The target was a YopX protein domain-containing protein, and the chain modelled may be one domain of it: MKREIKFRAWDKVYECYLYDVQGAYDTLSGCVKYENGENAVYDEECFAGFLDNDQYVVEQFTGLTDANGRKIYEGDIVRTVRTILEILIR
The binder was an antibody Fv, given here as its heavy-chain and light-chain variable domains before any mutation: VH: EVQLLESGGGLVRPGGSLRLSCAASEFTFSDYAMVWVRQAPGKGLEWVSAISRSGNYTYYADSVKSRFTISRDNSKNTLYLQMNSLRAEDTAVYYCARGRPGSINLFALWGRGTLVTVSS VL: QSVLTQPPSVSAAPGQKVAVSCSGSSSNIGGLRVSWYQQLPGTAPKLLIYDNNKRPSGIPDRFSGSKSGTSATLGITGLQTGDEADYYCGTGDRSKPGYVFGGGTRLTVL

Predicted complex (target, then binder):
């Protein structure tokens, strides 16, 4: 199976994830979702707007899922490693 | 009625300090990012600062960076602006404003403003 | 000087129409949605147009907005004396944190 190309963005202002931001377009209907599946509200008119804006931290889907079937994004890996290091250094 | 009400403005000498407050009512304050916008007498609108819904992220205009501190207390439904090292060019009416959930590109709700005058 | 450029003033007779321009760049108007604000004399600003061309509840349809490239335009038809106000465009800016306003346009109805 070819690798899925998916992105999410952490919105620093509203402190929530926006999913499928690679699908954002000028018309802004239906593609970008909150975690709960509701349509997200955002100001960017396309995907490039999320990449270049300090309001967002854009994370790529790794292609992996956890034991509960949740997609693992690159930020999930970084936070897990940092938490383990903090425990080990104590 | 959904409202924002600023207070704490007044006359202060250059180099002085003031703390502005903005009391929110009739909406879930912790769901919204908040901003301060100012307007010098006879001049246009200038964005000053923004704060995330929890207060963990703050943003400032270059003209006020390091001198002003935005904060919020969600348990009191109140937004603050601590203004230090005040200069004459900080003289303005200060408005608090609220966007909509998920957006800071529009300000649908504004307070009536509080005047800050910085003069010798 | 403001990041978003507006004419300092515009005028027209009652019943006529006027357009207020707002010129920016690719880091603001070119990639982000534009809002317009009306400020009547002695009052706080009021949201007039959002998402480039949408009106909040209570704003009459004689107010309209549009955007092309790095420019936005506020259109007002059927001008009334109560429309005399300052008008500001506003948007975010992807090149730096924050929000930017235009310098404002004073509308006179004569």

All structures and binding effects described here were computed, not measured at the bench, and whether any of these designs really binds is unknown. Residues are numbered sequentially along each chain as shown, not by an antibody numbering scheme.

The site on the target was made mostly of loops, with strand residues W10 and E15 at one side and helix residues T27, G49 and D52 at the other. It was rich in acidic side chains (E15, D43, E44, E45, D52, D54), interspersed with nonpolar and aromatic ones (V13, Y14, Y34, V41, Y42). In the starting model, the heavy chain covered V13, Y14 and E15 with CDR-H2, while CDR-H3 ran along Y14, V41 and D43. The light chain faced D43, E44 and E45 through CDR-L1, CDR-L2 and framework residue K67, and reached G49 through R94 in CDR-L3.

Round 1 changed one residue of CDR-L1. After light-chain L32->I, the binder was predicted to bind tighter, and the mutant became the parent. The leucine had rested against target E44; the isoleucine rested against target D43 instead. Both side chains are nonpolar and similar in size, so the contacts show a shift of neighbour but do not really explain the gain.

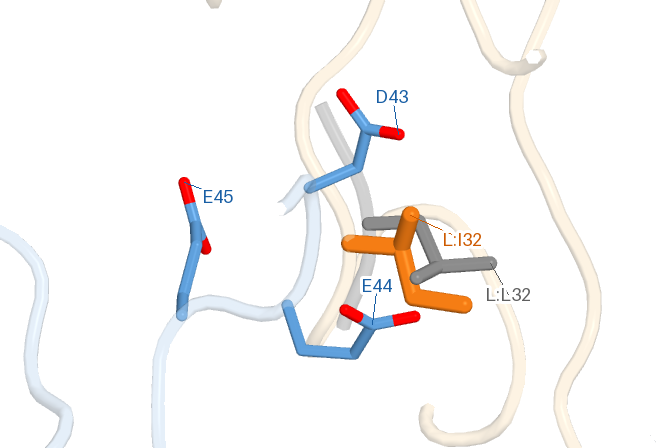
Light-chain L32->I, with the old side chain in gray, the new one in orange and target residues D43, E44 and E45 in blue. Throughout, dashed lines are the polar contacts of just the one model drawn; the text counts only contacts that most of the models share.

Round 2 turned to CDR-H1. Where heavy-chain A33->V was made, the binder's affinity was predicted to slip, and the parent was kept. The alanine had touched target Y14 and hydrogen-bonded to it through its own backbone. The valine touched both V13 and Y14, but that backbone bond was gone, as was the hydrogen bond from heavy-chain N56 to target E15. The larger side chain probably cost more in lost hydrogen bonds than it returned in nonpolar contact.

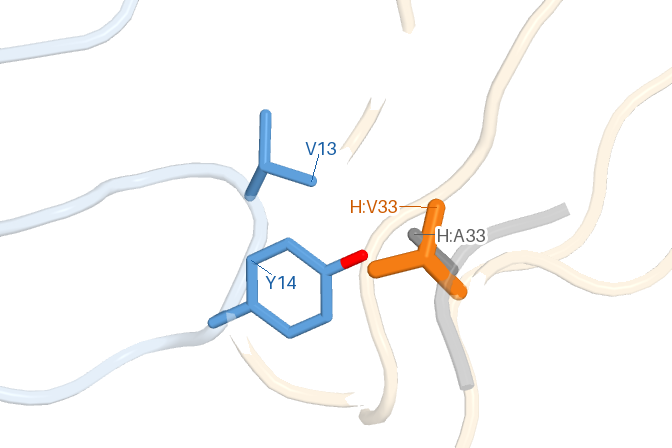
Heavy-chain A33->V beside target residues V13 and Y14.

Round 3 mutated a glycine in CDR-H3. A note on heavy-chain G102->I: it was predicted to weaken affinity for the target, and the parent stayed in place. The glycine had made only marginal contact with Y14, Y34, V41, Y42 and D43. The isoleucine leaned on Y14 and Y34 and gained a backbone hydrogen bond to Y14, while heavy-chain A33 lost its own backbone bond to that same tyrosine. On contacts alone this looks like a fair exchange, so they do not account for the loss.

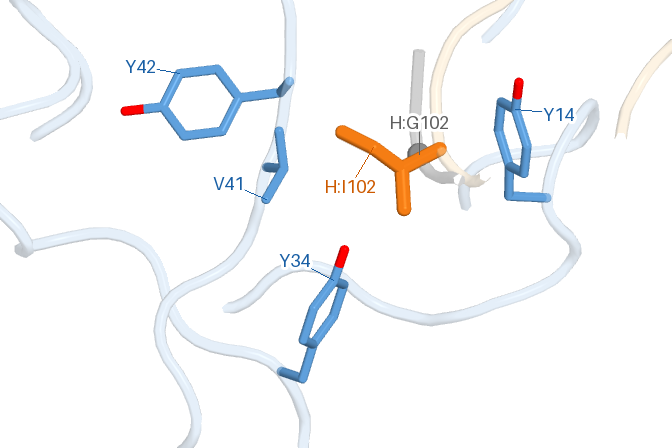
Heavy-chain G102->I beside target residues Y14, Y34, V41 and Y42.

Round 4 moved to CDR-H2. The annotation for heavy-chain S52->K was that it made the binder bind the target far worse, by prediction, and the mutation was dropped. The serine had sat against target V13. With lysine there, the model gave no reliable placement, so no new contacts can be described. A lysine might have been expected to suit nearby E15 by charge; the likelier problem was its size, in a spot that had held a small side chain.

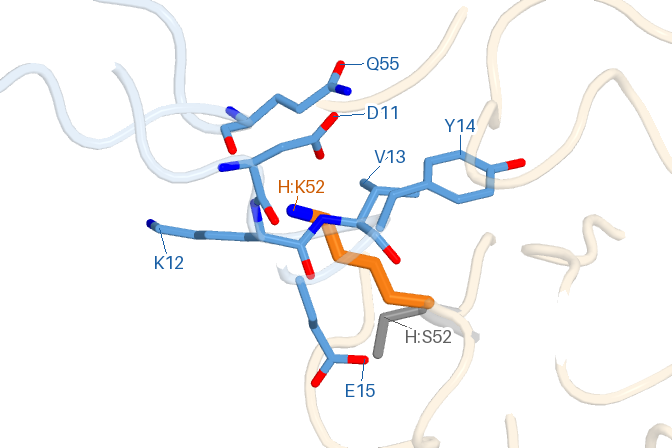
Heavy-chain S52->K, with the variant laid onto the earlier design's pose, beside target residues D11, K12, V13, Y14, E15 and Q55.

Round 5 concerned CDR-L3, and light-chain R94->E. The mutation was predicted to hurt binding to the target, so the parent did not change. The arginine had lain along target A48, G49 and N53, and its side chain had hydrogen-bonded to the backbone of L51. The glutamate could not be placed with confidence. Its negative charge probably sat poorly in a region that already held target residues E44, D52 and D54.

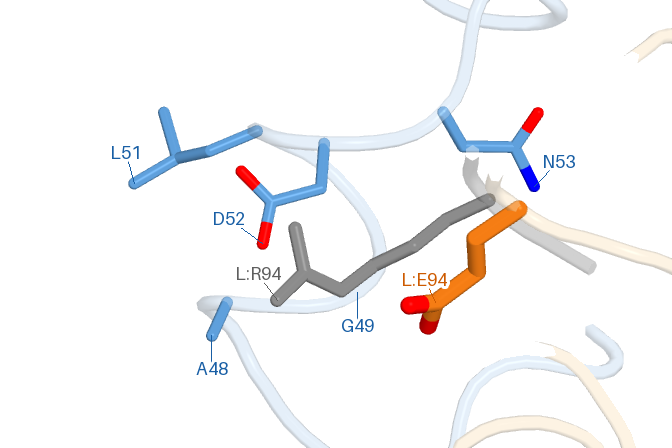
Light-chain R94->E beside target residues A48, G49, L51, D52 and N53.

Round 6 returned to CDR-H2. After heavy-chain S52->T, the binder was predicted to bind far more loosely, and the parent was retained. The serine's contact with target V13 was replaced by no dependable pose at all. Threonine keeps the hydroxyl and adds only a methyl group, so this result, like that of lysine, suggests that there was very little spare room at position 52.

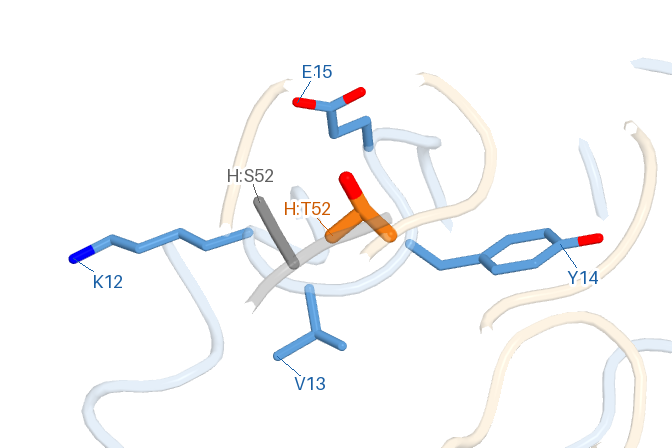
Heavy-chain S52->T beside target residues K12, V13, Y14 and E15.

Round 7 put a nonpolar residue into CDR-L3. Where light-chain R94->L was made, affinity was predicted to slip, and the parent was carried on unchanged. Again the arginine's contacts with A48, G49 and N53, and its side-chain bond to the backbone of L51, had no confidently modelled replacement. Leucine is uncharged and cannot hydrogen-bond through its side chain, which probably left this polar part of the target unsatisfied. Repulsion between like charges therefore cannot be the whole story at position 94.

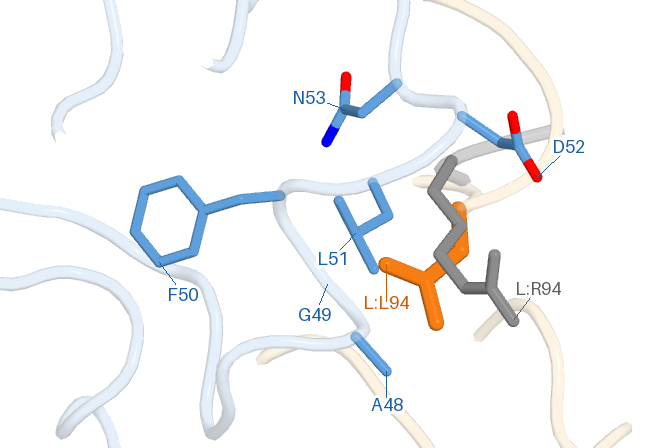
Light-chain R94->L, with the variant laid onto the earlier design's pose, beside target residues A48, G49, F50, L51, D52 and N53.

Round 8 revisited CDR-H1. A note on heavy-chain A33->L: it was predicted to weaken affinity for the target, and the alanine was kept. The leucine still touched Y14, but the backbone hydrogen bond to that residue was lost and the whole pose shifted. Heavy-chain Y57 no longer bonded to target W10, nor light-chain R94 to the backbone of L51. As with valine, the added bulk was probably what this position could not absorb.

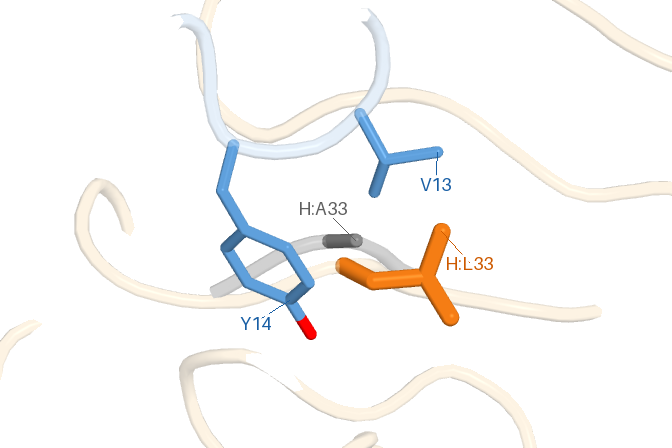
Heavy-chain A33->L beside target residues V13 and Y14.

Round 9 changed a serine in CDR-H3. The annotation for heavy-chain S103->L was that it made the binder bind the target worse, by prediction, and the parent held. The serine had bonded to Y14 through its backbone and to D43 through its side chain. The leucine lost both and lay against V41 instead, while heavy-chain A33 and light-chain R94 also gave up hydrogen bonds. A nonpolar side chain cannot replace a hydroxyl beside an acidic residue, which probably explains part of the loss.

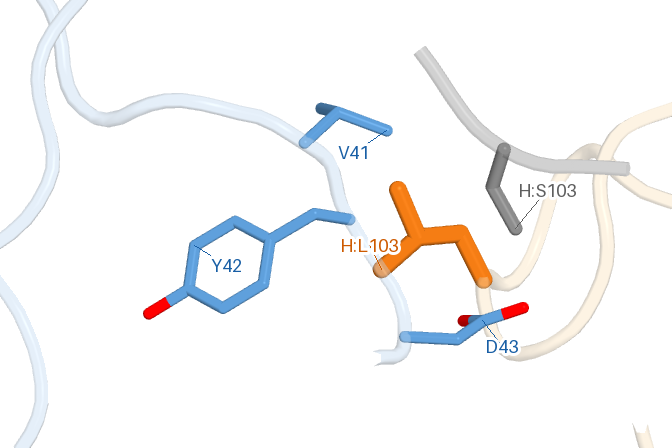
Heavy-chain S103->L, with the old binder laid onto the new pose, beside target residues V41, Y42 and D43.

Round 10 stayed at that position, with heavy-chain S103->G. The mutation was predicted to hurt binding to the target, and the serine remained in the parent. The glycine kept the backbone bond to Y14 but, having no side chain, lost the one to D43. Light-chain R94 also lost its bond to the backbone of L51. The missing hydroxyl is the simplest explanation.

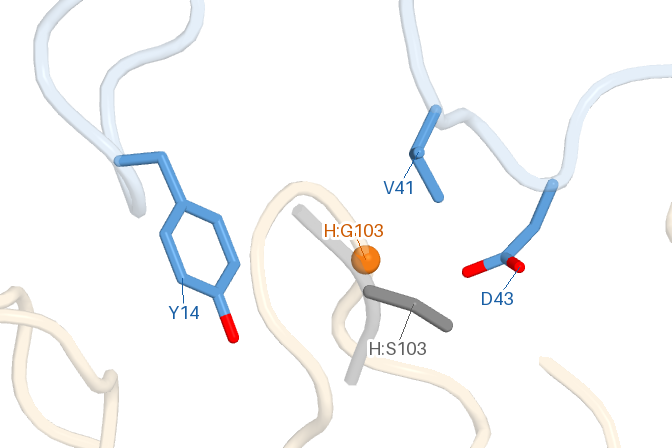
Heavy-chain S103->G beside target residues Y14, V41 and D43.

Round 11 reversed a charge in CDR-H3. After heavy-chain R100->E, the binder was predicted to bind more loosely, and the parent was kept. Both residues hydrogen-bonded to Y14 through their backbone, and neighbouring G99 gained a similar bond. The arginine's contact with V41, however, disappeared, and light-chain R94 lost its bond to L51 and its contact with N53. A negative charge near the target's acidic D43 to E45 stretch was probably unfavourable.

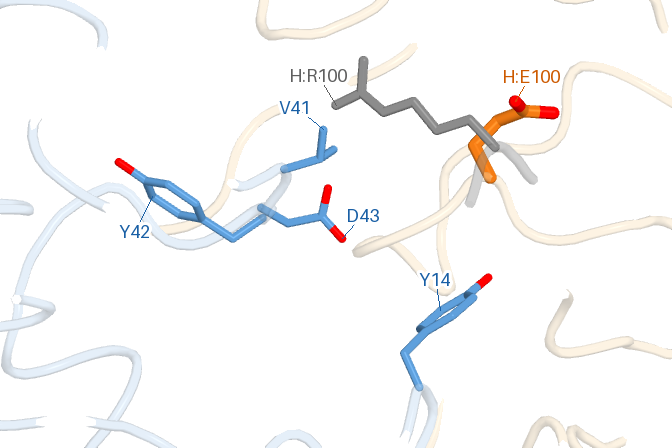
Heavy-chain R100->E beside target residues Y14, V41, Y42 and D43.

Round 12 was a conservative change in CDR-H3. Where heavy-chain S103->T was made, affinity was predicted to slip, and the serine stayed. The threonine preserved both hydrogen bonds, to Y14 and D43, and even added contact with V41. The contacts therefore do not explain the loss; the extra methyl group may have fitted poorly, but nothing in the model shows it directly.

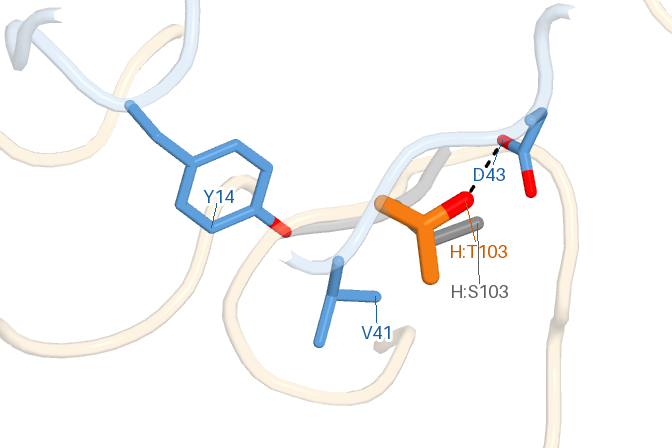
Heavy-chain S103->T beside target residues Y14, V41 and D43.

Round 13 combined two mutations, one in CDR-H2 and one in CDR-L1. A note on heavy-chain Y59->H with light-chain R33->S: together they were predicted to weaken affinity for the target, and neither was adopted. The tyrosine had covered V13. The arginine had formed a salt bridge with D26, bonded to the backbone of Y42 and lain against D43 and E45, with a backbone-to-backbone bond to D43 as well. Neither replacement was placed reliably. Losing a positive charge among acidic residues probably mattered, but the pair was never separated, so the share of each is unknown.

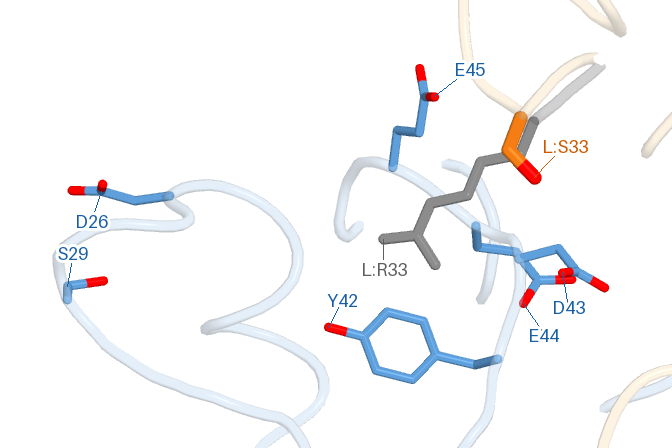
Light-chain R33->S, one of the two mutations, beside target residues D26, S29, Y42, D43, E44 and E45.

Round 14 came back to CDR-L3. The annotation for light-chain R94->H was that it made the binder bind the target better, by prediction, and the histidine entered the parent. The arginine's contacts with A48 and G49 and its bond to the backbone of L51 gave way to a hydrogen bond with E44 and contact with E44, D52 and N53. The heavy chain lost two bonds, A33 to Y14 and Y57 to W10, so the gain was not free. Histidine is polar and can hydrogen-bond to an acidic partner, which leucine cannot do and which glutamate's charge disfavours.

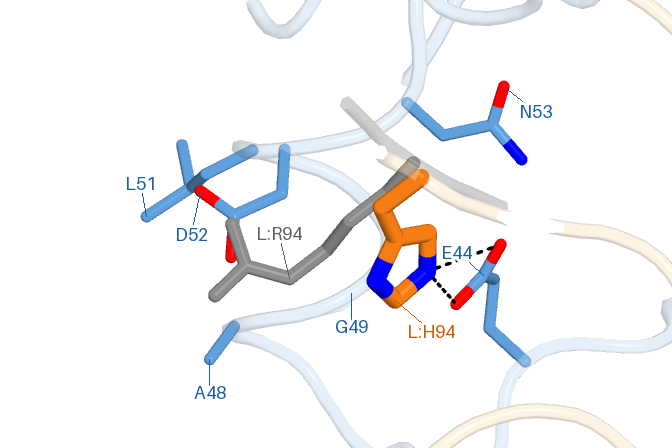
Light-chain R94->H beside target residues E44, A48, G49, L51, D52 and N53.

Round 15 placed heavy-chain G102->I on this new parent. The mutation was predicted to hurt binding to the target badly, and the glycine was retained. The isoleucine gained contact with Y34 and V41, and heavy-chain S52 with E15. Against that, heavy-chain I104 and N105 both lost their backbone hydrogen bonds to D43, and light-chain H94 lost its contact with E44. Bulk at this point in CDR-H3 probably disturbed the neighbouring residues that held D43.

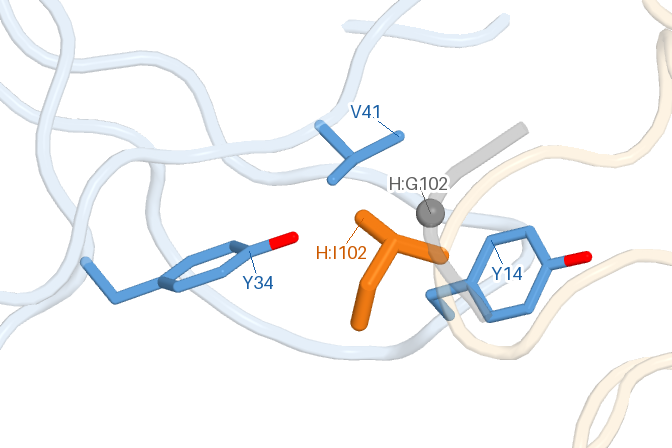
Heavy-chain G102->I, on the later parent, beside target residues Y14, Y34 and V41.

Round 16 made a double change in CDR-H3 and CDR-L3. After heavy-chain I104->S with light-chain H94->R, the binder was predicted to bind more loosely, and the parent was unchanged. The isoleucine had touched V13 and bonded to D43 through its backbone; the serine kept only faint contact. The arginine regained G49 and held N53, but the bond to E44 was lost. Three hydrogen bonds appeared elsewhere, from heavy-chain Y57 and N105 and from light-chain R33, without rescuing the prediction. Lost nonpolar contact at 104 may have contributed, though the two effects cannot be divided.

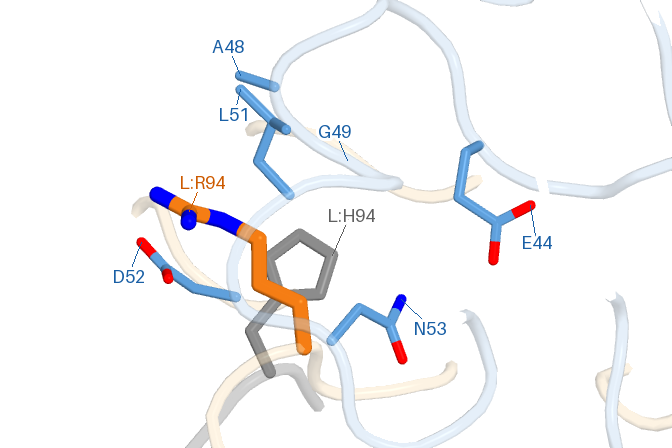
Light-chain H94->R, one of the two mutations, beside target residues E44, A48, G49, L51, D52 and N53.

Round 17 was also double, in CDR-H2 and CDR-L3. Where heavy-chain S54->H and light-chain S95->P were made together, affinity was predicted to climb, and both were accepted. The serine at 54 had bonded to E15 through backbone and side chain; the histidine kept the backbone bond and lay against E15. The serine at 95 had no steady target contact, whereas the proline made a backbone-to-backbone bond with D54. Heavy-chain S52 and R53 also drew closer to E15. Fuller contact around that acidic residue probably helped, but neither mutation can be given the credit alone.

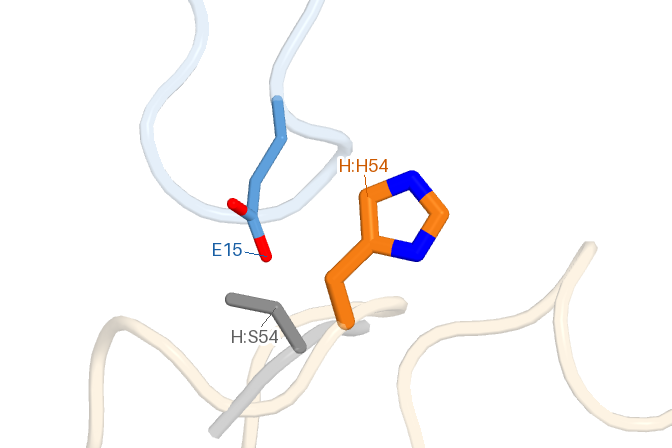
Heavy-chain S54->H, one of the two mutations, beside target residue E15.

The overall best design was the product of round 17, carrying light-chain L32->I, R94->H and S95->P and heavy-chain S54->H. It was predicted to bind far better than the starting antibody, with moderate confidence in the modelled interface: VH: EVQLLESGGGLVRPGGSLRLSCAASEFTFSDYAMVWVRQAPGKGLEWVSAISRHGNYTYYADSVKSRFTISRDNSKNTLYLQMNSLRAEDTAVYYCARGRPGSINLFALWGRGTLVTVSS VL: QSVLTQPPSVSAAPGQKVAVSCSGSSSNIGGIRVSWYQQLPGTAPKLLIYDNNKRPSGIPDRFSGSKSGTSATLGITGLQTGDEADYYCGTGDHPKPGYVFGGGTRLTVL

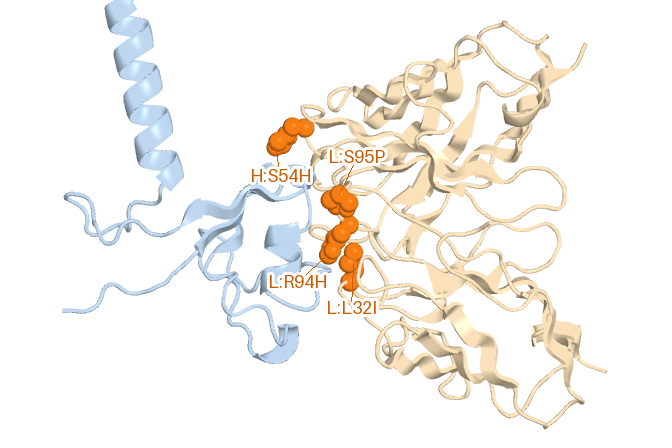
The whole final complex, with the target in pale blue, the binder in pale orange and the side chains that differ from the start as orange spheres.

Taken together, the predictions favored a binder that meets this target's acidic loops with polar or positively charged groups and keeps its side chains small where the chains press closest. In the heavy chain, position 33 favored alanine over valine or leucine beside Y14, and position 52 favored serine so strongly that even threonine was heavily penalized. Position 102 favored glycine over isoleucine on both parents. Position 103 favored serine: leucine and glycine lost the bond to D43, and threonine, which kept it, still fared worse. Position 100 favored arginine over glutamate.

In the light chain, position 94 favored histidine, able to bond with E44, over arginine, and arginine over glutamate or leucine. Position 32 favored isoleucine over leucine, for reasons the contacts leave open. Other advice is less certain. Histidine at heavy-chain 54 and proline at light-chain 95 were favored only as a pair, while the value of heavy-chain Y59 and I104 and light-chain R33 rests on double mutations. Light-chain K67, in a salt bridge with E45, and N52, hydrogen-bonded to the same residue, were never varied, but their chemistry suits the site and seems worth keeping. The changes to avoid, on these predictions, are added bulk at heavy-chain 33, 52 and 102, and negative charge at heavy-chain 100 or light-chain 94.